Biochemist: The target is a DUF6247 family protein from Nocardiopsis: MGEPLFDEPGRALIEQPPPNVAALRAAVAQIAPSRLPEFHSHLAEATTNAESTGSLAPIRAFTHHWSTVVAITRFPERESRLRELEAVVDSGSPDSRAAIKEIQALLAQAETDAGL

The starting nanobody, numbered sequentially along its chain, is: QVQLQESGGGLVQAGGSLRLSCAASGSGSSHTFMGWYRQAPGKQRELLASITKRGRTLYADSVKDRFTISRDNAKNTVYLQINSLKPEDTAVYYCNSLIFSPEHPAAEYWGQGTQVTVSS

Here is the predicted structure of the unmutated complex.
């Protein structure tokens, strides 16, 4: 069996943070600071929706999403592979069906790695 | 956060047609890939058709002669025209979106599903 893309020790930029807003913000600030504007905008939306509905479900969806983002981004080779696959799909390549399946598998693995 | 809302399902006679709609809302300006899936009871969810934001389409072999996917970018809506329906097309039909951007790694969103029931 070949090496998994992200099985190598020491290749993670950080350990996976717990799925709470503060820990995720710190992780994003450390490994992907350019994503902080999106993080803050998404958080504001989730907070507004939680208040409107009287439910924490929008906050839980927010932390689920950003936990997955960090699980991908903390491994630079995983991030790089995902961008390659996105380009295949966006171009309309004959390989798009296979690329879509691999993107979905990487996202599912990231959720598993994040304990989701 | 993207939200996907399907509509257009229902009960239809074999040989009939339906047009399913999927309206996308929320943040996420790059719906690079949108697709339609279906899941019959006890079966795995299967990809039926997909469309990129440039309009490039893919179809499963089982439906390529009967289903047509299209996209209205101004309305952030994707459609699935499903023709010559057969009882085996009975399933919950789901809209899916993959979002790609430099600011946002690939993320996957699903709608709640819309039931299509084809009577013989």

All structures and binding effects here are computed predictions, not measurements.

With His31→Lys in CDR1, does the binder become less sticky toward the target?

Structural biologist: No, it is predicted to become stickier, and this design becomes the incumbent. Neither side chain makes a lasting contact with the target. The binder's Phe100 gains packing against target Val89, but the contacts offer no direct explanation for the benefit of lysine.

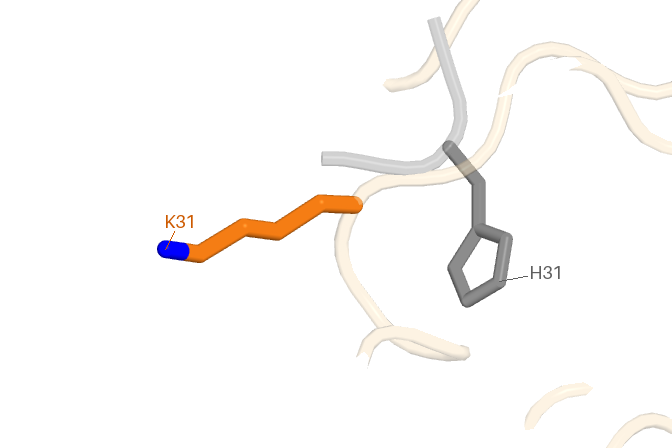
His31→Lys, with the old side chain gray and the new one orange; target residues, blue in close-ups, are too distant to appear here. Each close-up shows one of several predicted models, with close polar atoms joined by dashes; the discussion ignores those that don't recur across predictions.

Biochemist: Do Phe33→Leu in CDR1 and Glu103→Tyr in CDR3 compromise recognition?

Structural biologist: Yes, predicted recognition is compromised. Leucine still meets target Val89 and Ile100, though it may cover them less fully. Tyr103 makes a backbone hydrogen bond to target Arg35, while binder His104 loses its bond to target Glu38. Either change could be responsible.

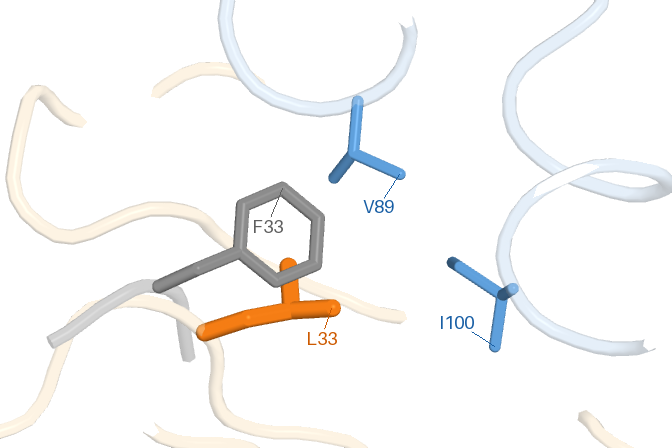
Phe33→Leu beside target Val89 and Ile100.

Biochemist: Quick sanity check on Glu108→Gln in CDR3: gain, loss, or wash?

Structural biologist: A predicted loss. Glutamine keeps the hydrogen bond to target Gln104, but its packing moves from there to target Leu107. That suggests glutamate's charge or fit matters beyond the bond itself.

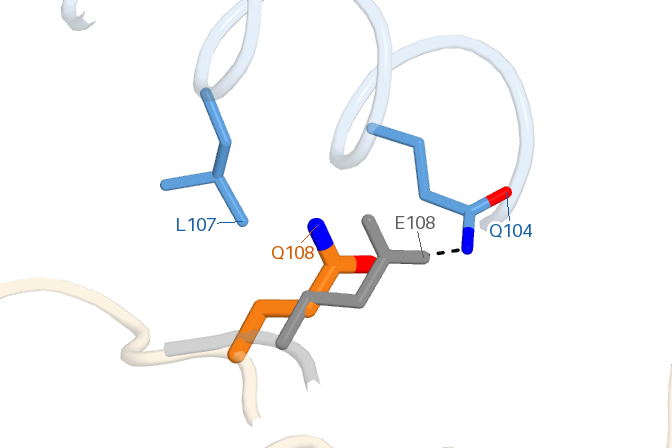
Glu108→Gln with target Gln104 and Leu107.

Biochemist: Assess whether Leu98→Gln in CDR3 damages binding.

Structural biologist: It does; modelled binding suffers badly. Leucine rests against Ile103 on a target helix, and with glutamine the binder has no reliable placement. A polar amide is probably a poor partner for that hydrophobic surface.

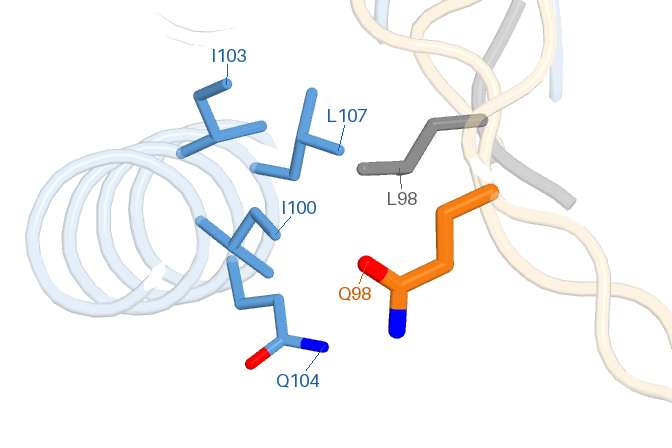
Leu98→Gln near target Ile100, Ile103, Gln104 and Leu107.

Biochemist: Does His104→Tyr in CDR3 make the binder less sticky?

Structural biologist: Yes, less sticky in the prediction. Histidine both packs against target Glu38 and hydrogen-bonds to it, whereas tyrosine only packs. The binder's Leu47 also loses a backbone hydrogen bond to target Arg97. The longer ring may put its donor in an unhelpful place.

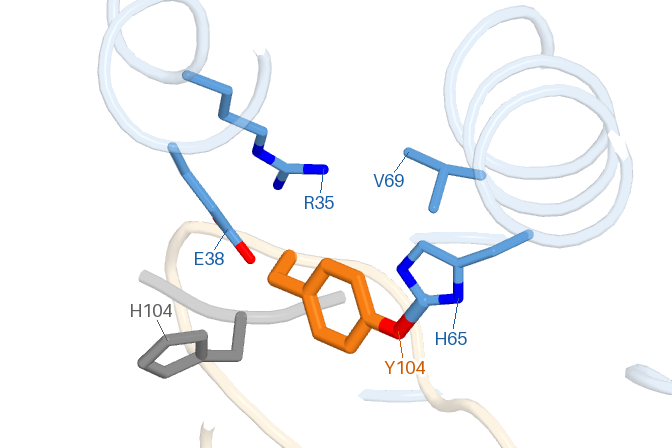
His104→Tyr among target Arg35, Glu38, His65 and Val69.

Biochemist: Does Gly26→Lys in CDR1 compromise recognition of the target?

Structural biologist: Yes, recognition is expected to weaken. Glycine only grazes target Glu45, and lysine forms a salt bridge with it, so the contacts don't explain the decline. Perhaps the bridge is worth less than the backbone freedom of glycine.

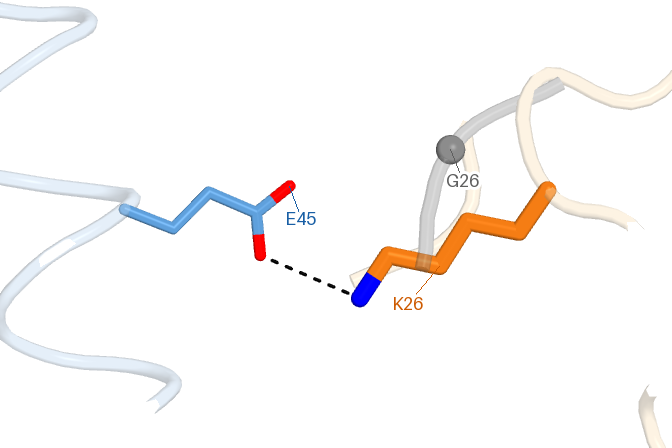
Gly26→Lys beside target Glu45.

Biochemist: Is Ala106→Val in CDR3 a gain, a loss, or a wash?

Structural biologist: A computed gain, and it joins Lys31 in the incumbent. Alanine lies against target Leu82, while valine meets target Leu107. Its extra methyl groups plausibly fill this hydrophobic patch better. Elsewhere, binder Leu58 picks up contact with target Pro94.

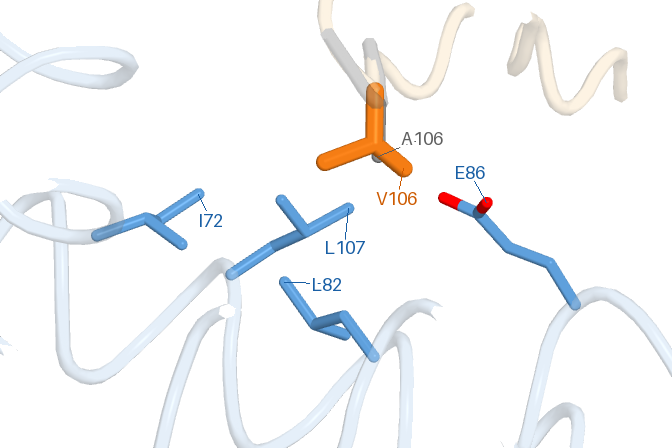
Ala106→Val among target Ile72, Leu82, Glu86 and Leu107.

Biochemist: Does Thr52→Glu in CDR2 damage binding?

Structural biologist: It does; predicted binding falls sharply. Threonine brushes target Val89, Asp90 and Gly92, while the glutamate design yields no trustworthy complex. A longer, negatively charged side chain may crowd this spot and repel Asp90.

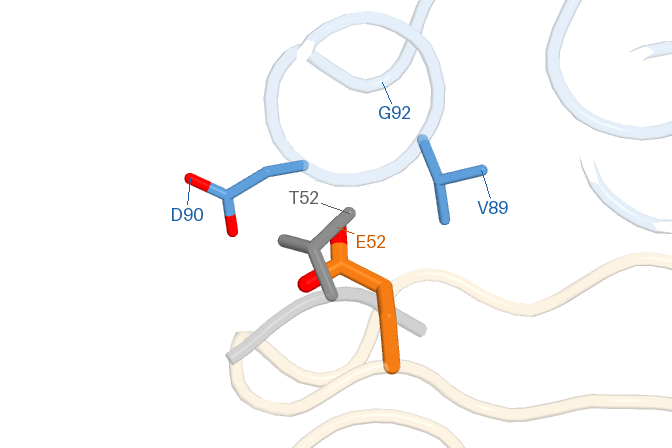
Thr52→Glu near target Val89, Asp90 and Gly92.

Biochemist: With Phe33→Trp, Arg56→Gln and Glu108→Trp, one in each CDR, is the binder less sticky?

Structural biologist: Yes, far less sticky as modelled, and it shifts on the target. Trp33 keeps target Val89 but loses Ile100. Gln56 lacks arginine's hydrogen bond to the backbone of target Ser91. Trp108 leaves target Gln104 for Thr68, Ile72 and Leu107, with a backbone bond to His65.

A new salt bridge joins binder Lys53 to target Asp90, but the binder's Leu47, Leu58 and Leu98 all lose contacts. The bulky rings may force the shift, though no change is isolated.

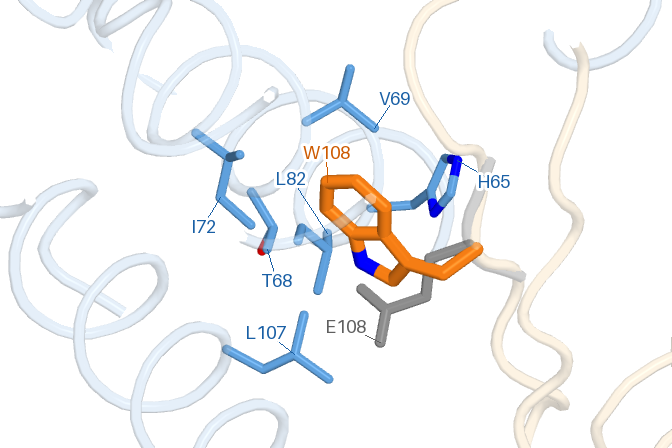
Glu108→Trp near target His65, Thr68, Ile72 and Leu107, with the old binder laid onto the new pose.

Biochemist: Do Leu98→Thr and Pro105→Gln, both in CDR3, compromise recognition?

Structural biologist: Yes, severely, according to the prediction. In the incumbent, Leu98 lies against target Ile100 and Ile103, and Pro105 against target Arg35, Trp66 and Val69. The new design cannot be placed with confidence. Making both positions polar probably sacrifices hydrophobic packing, but their shares are unknown.

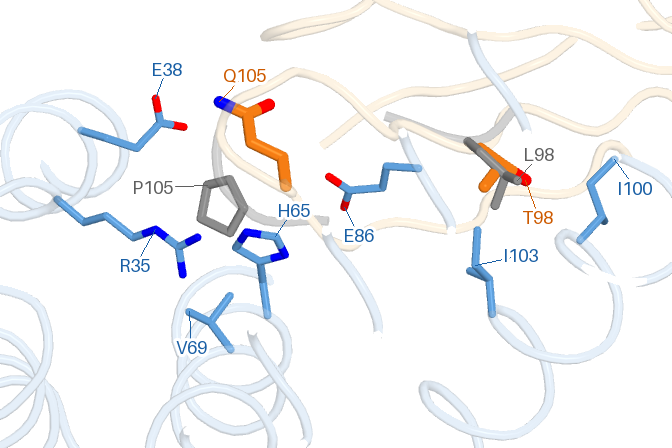
Pro105→Gln and Leu98→Thr, laid onto the earlier pose, with target Arg35, Val69, Ile100 and Ile103.

Biochemist: Quick check on Thr52→Asn and Leu58→Asn in CDR2, plus Val106→Thr: gain, loss, or wash?

Structural biologist: A predicted gain, and all three carry forward. Asn52 turns a glancing contact into hydrogen bonds with the backbone of target Val89 and Asp90, and neighbouring binder Lys53 forms a salt bridge with Asp90. Asn58 gives up leucine's packing against target Pro94 and only skims that region.

Thr106, shaped like valine but carrying a hydroxyl, keeps target Leu107, adds Leu82 and hydrogen-bonds to Glu86. The new polar contacts plausibly help, but no single change can take the credit.

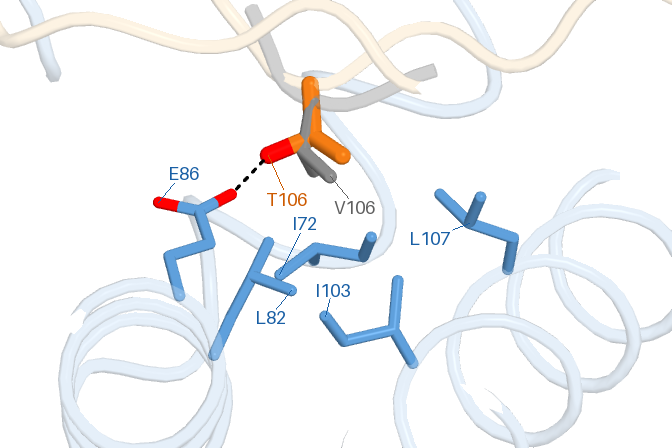
Val106→Thr with target Leu82, Glu86 and Leu107.

Biochemist: Assess whether Lys53→Arg with Thr106→Arg damages binding.

Structural biologist: It does; computed binding suffers. Arg53 keeps the salt bridge to target Asp90 but loses the packing. Arg106 forms salt bridges with target Glu79 and Glu86, yet sits near the positive charge of target Arg83. Binder Leu98 also loses target Ile100, and binder Pro105 trades target Arg35 for Glu38. Repulsion and disturbed packing may outweigh the added bridges.

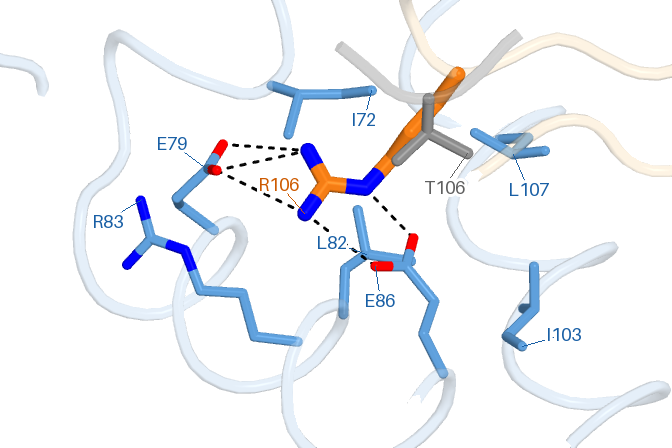
Thr106→Arg among target Glu79, Leu82, Arg83, Glu86 and Leu107.

Biochemist: With Arg56→Tyr and Pro105→Phe, does the binder become less sticky?

Structural biologist: No, it is expected to be stickier, and both enter the incumbent. Tyr56 lies along target loop residues Ser91 and Gly92, where arginine packs only against Gly92. Phe105 keeps target Arg35 and Val69, trades Trp66 for Ile72, Thr73 and Leu82, and makes a backbone hydrogen bond to Glu38. Broader coverage by either ring, or both, could explain the gain.

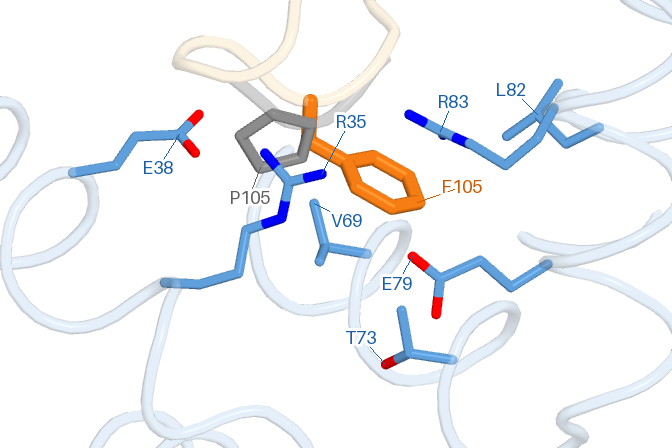
Pro105→Phe among target Arg35, Glu38, Val69, Thr73 and Leu82.

Biochemist: Does Leu98→Lys compromise recognition?

Structural biologist: Yes, predicted recognition is much poorer. Lysine still touches target Ile103, as binder Phe100 now does, but the binder moves. Its Phe105 loses target Thr73 and the bond to Glu38, and its Lys53 stops packing against target Asp90. A charge on this hydrophobic surface is probably costly.

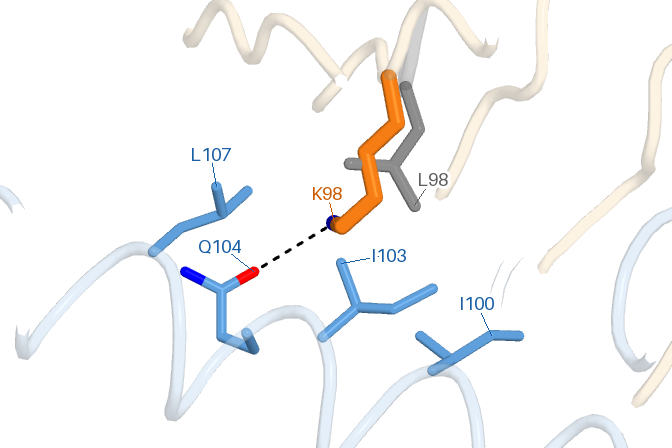
Leu98→Lys near target Ile100, Ile103, Gln104 and Leu107.

Biochemist: And Phe100→Tyr in CDR3: gain, loss, or wash?

Structural biologist: A large predicted loss. The ring keeps target Val89 and Asp90 but exchanges Glu86 for Ile103. Binder Phe105 loses target Arg35 and Val69, and binder Lys53 its packing against Asp90. There may be no room for the hydroxyl without disturbing the wider interface.

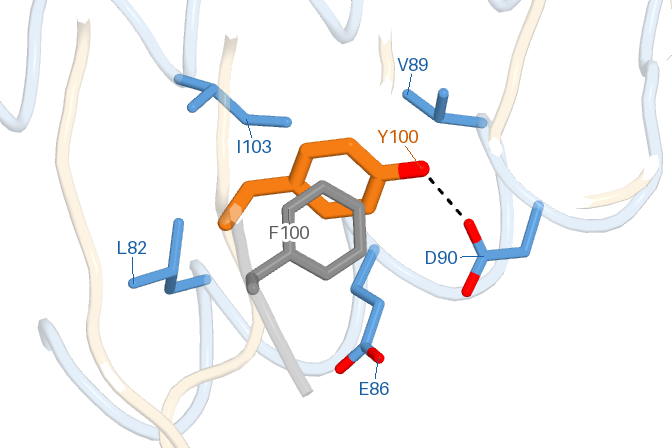
Phe100→Tyr near target Glu86, Val89, Asp90 and Ile103, with the old binder laid onto the new pose.

Biochemist: Do Leu98→Tyr, Pro102→Glu and Glu103→Tyr, all in CDR3, damage binding?

Structural biologist: They do; modelled binding suffers greatly. Tyr98 spreads from target Ile103 to Ile100, Leu107 and Gln104, hydrogen-bonding to the glutamine. Glu102 loses proline's faint contact with target Arg35, while Tyr103 settles against that arginine. However, binder Lys53 and Phe100 both let go of target Asp90, salt bridge included. That may outweigh the additions, though the changes can't be separated.

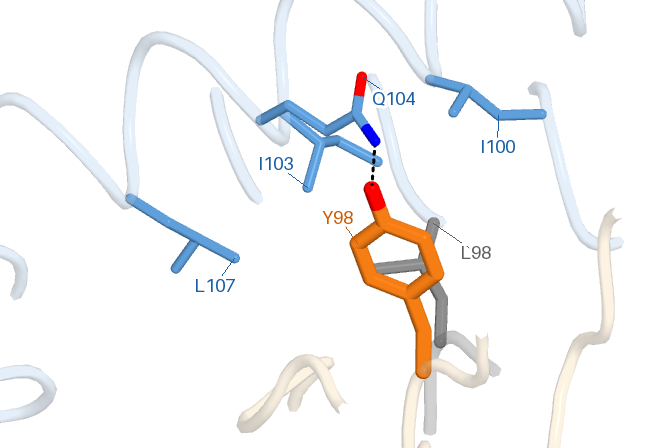
Leu98→Tyr with target Ile100, Ile103, Gln104 and Leu107.

Biochemist: Do Asn52→Tyr and Pro102→Ile make the binder less sticky?

Structural biologist: Yes, it is predicted to be far less sticky, and no dependable binding arrangement emerges. Asn52 bonds to the backbone of target Val89 and Asp90, whereas Pro102 hardly reaches target Arg35. I suspect the bulky tyrosine, but losing proline's rigidity could also matter.

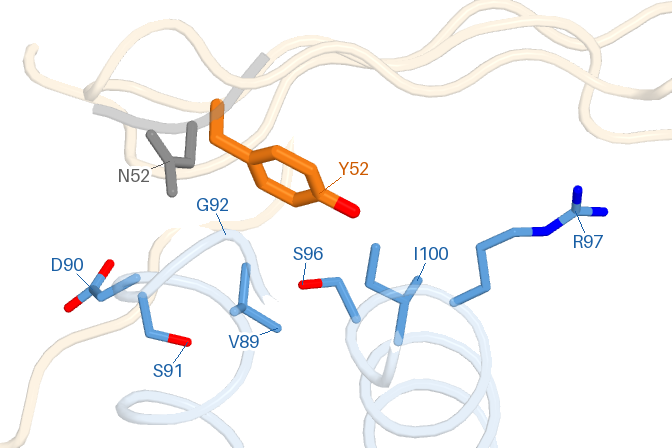
Asn52→Tyr near target Val89, Asp90, Gly92 and Arg97.

Biochemist: Which design comes out best overall?

Structural biologist: The one carrying His31→Lys, Thr52→Asn, Arg56→Tyr, Leu58→Asn, Pro105→Phe and Ala106→Thr. It is predicted to bind far better than the start, with a confidently modelled interface. Its sequence is: QVQLQESGGGLVQAGGSLRLSCAASGSGSSKTFMGWYRQAPGKQRELLASINKRGYTNYADSVKDRFTISRDNAKNTVYLQINSLKPEDTAVYYCNSLIFSPEHFTAEYWGQGTQVTVSS

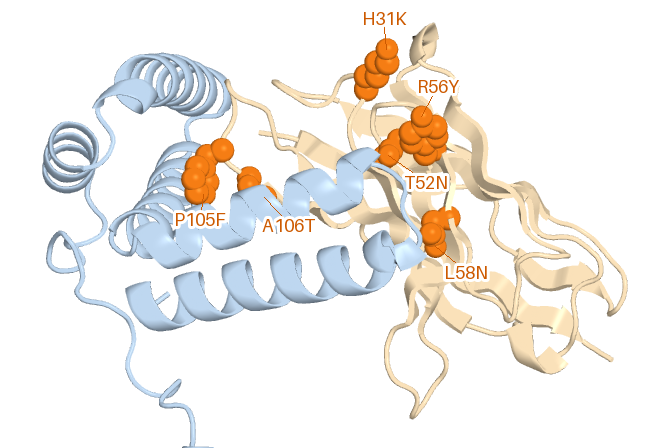
The final complex, with the target pale blue, the binder pale orange and side chains that differ from the start as orange spheres.

Biochemist: So what does this target want from a binder?

Structural biologist: The predictions favor hydrophobic CDR3 side chains against its helices: Leu98 on target Ile103, Phe100 on target Glu86, Val89 and Asp90, and Phe105 around target Val69, Ile72 and Leu82. From CDR1, Phe33 covers target Val89 and Ile100. Binder position 106 suits a small branched residue, valine or threonine.

Around these, they favor well-placed polar groups: Asn52 on the target backbone, Lys53 paired with target Asp90, and Glu108 and framework Tyr37 bonded to target Gln104. The binder's Tyr56 covers the target loop. The evidence for Asn52, Tyr56, Phe105 and Thr106 comes only from combined changes.

They disfavor polar or charged replacements at binder position 98, tyrosine at 100 or 104, and glutamate or probably anything bulky at 52. Extra salt bridges alone are no assurance of better predicted binding, and neither are new contacts that come at the expense of the existing fit.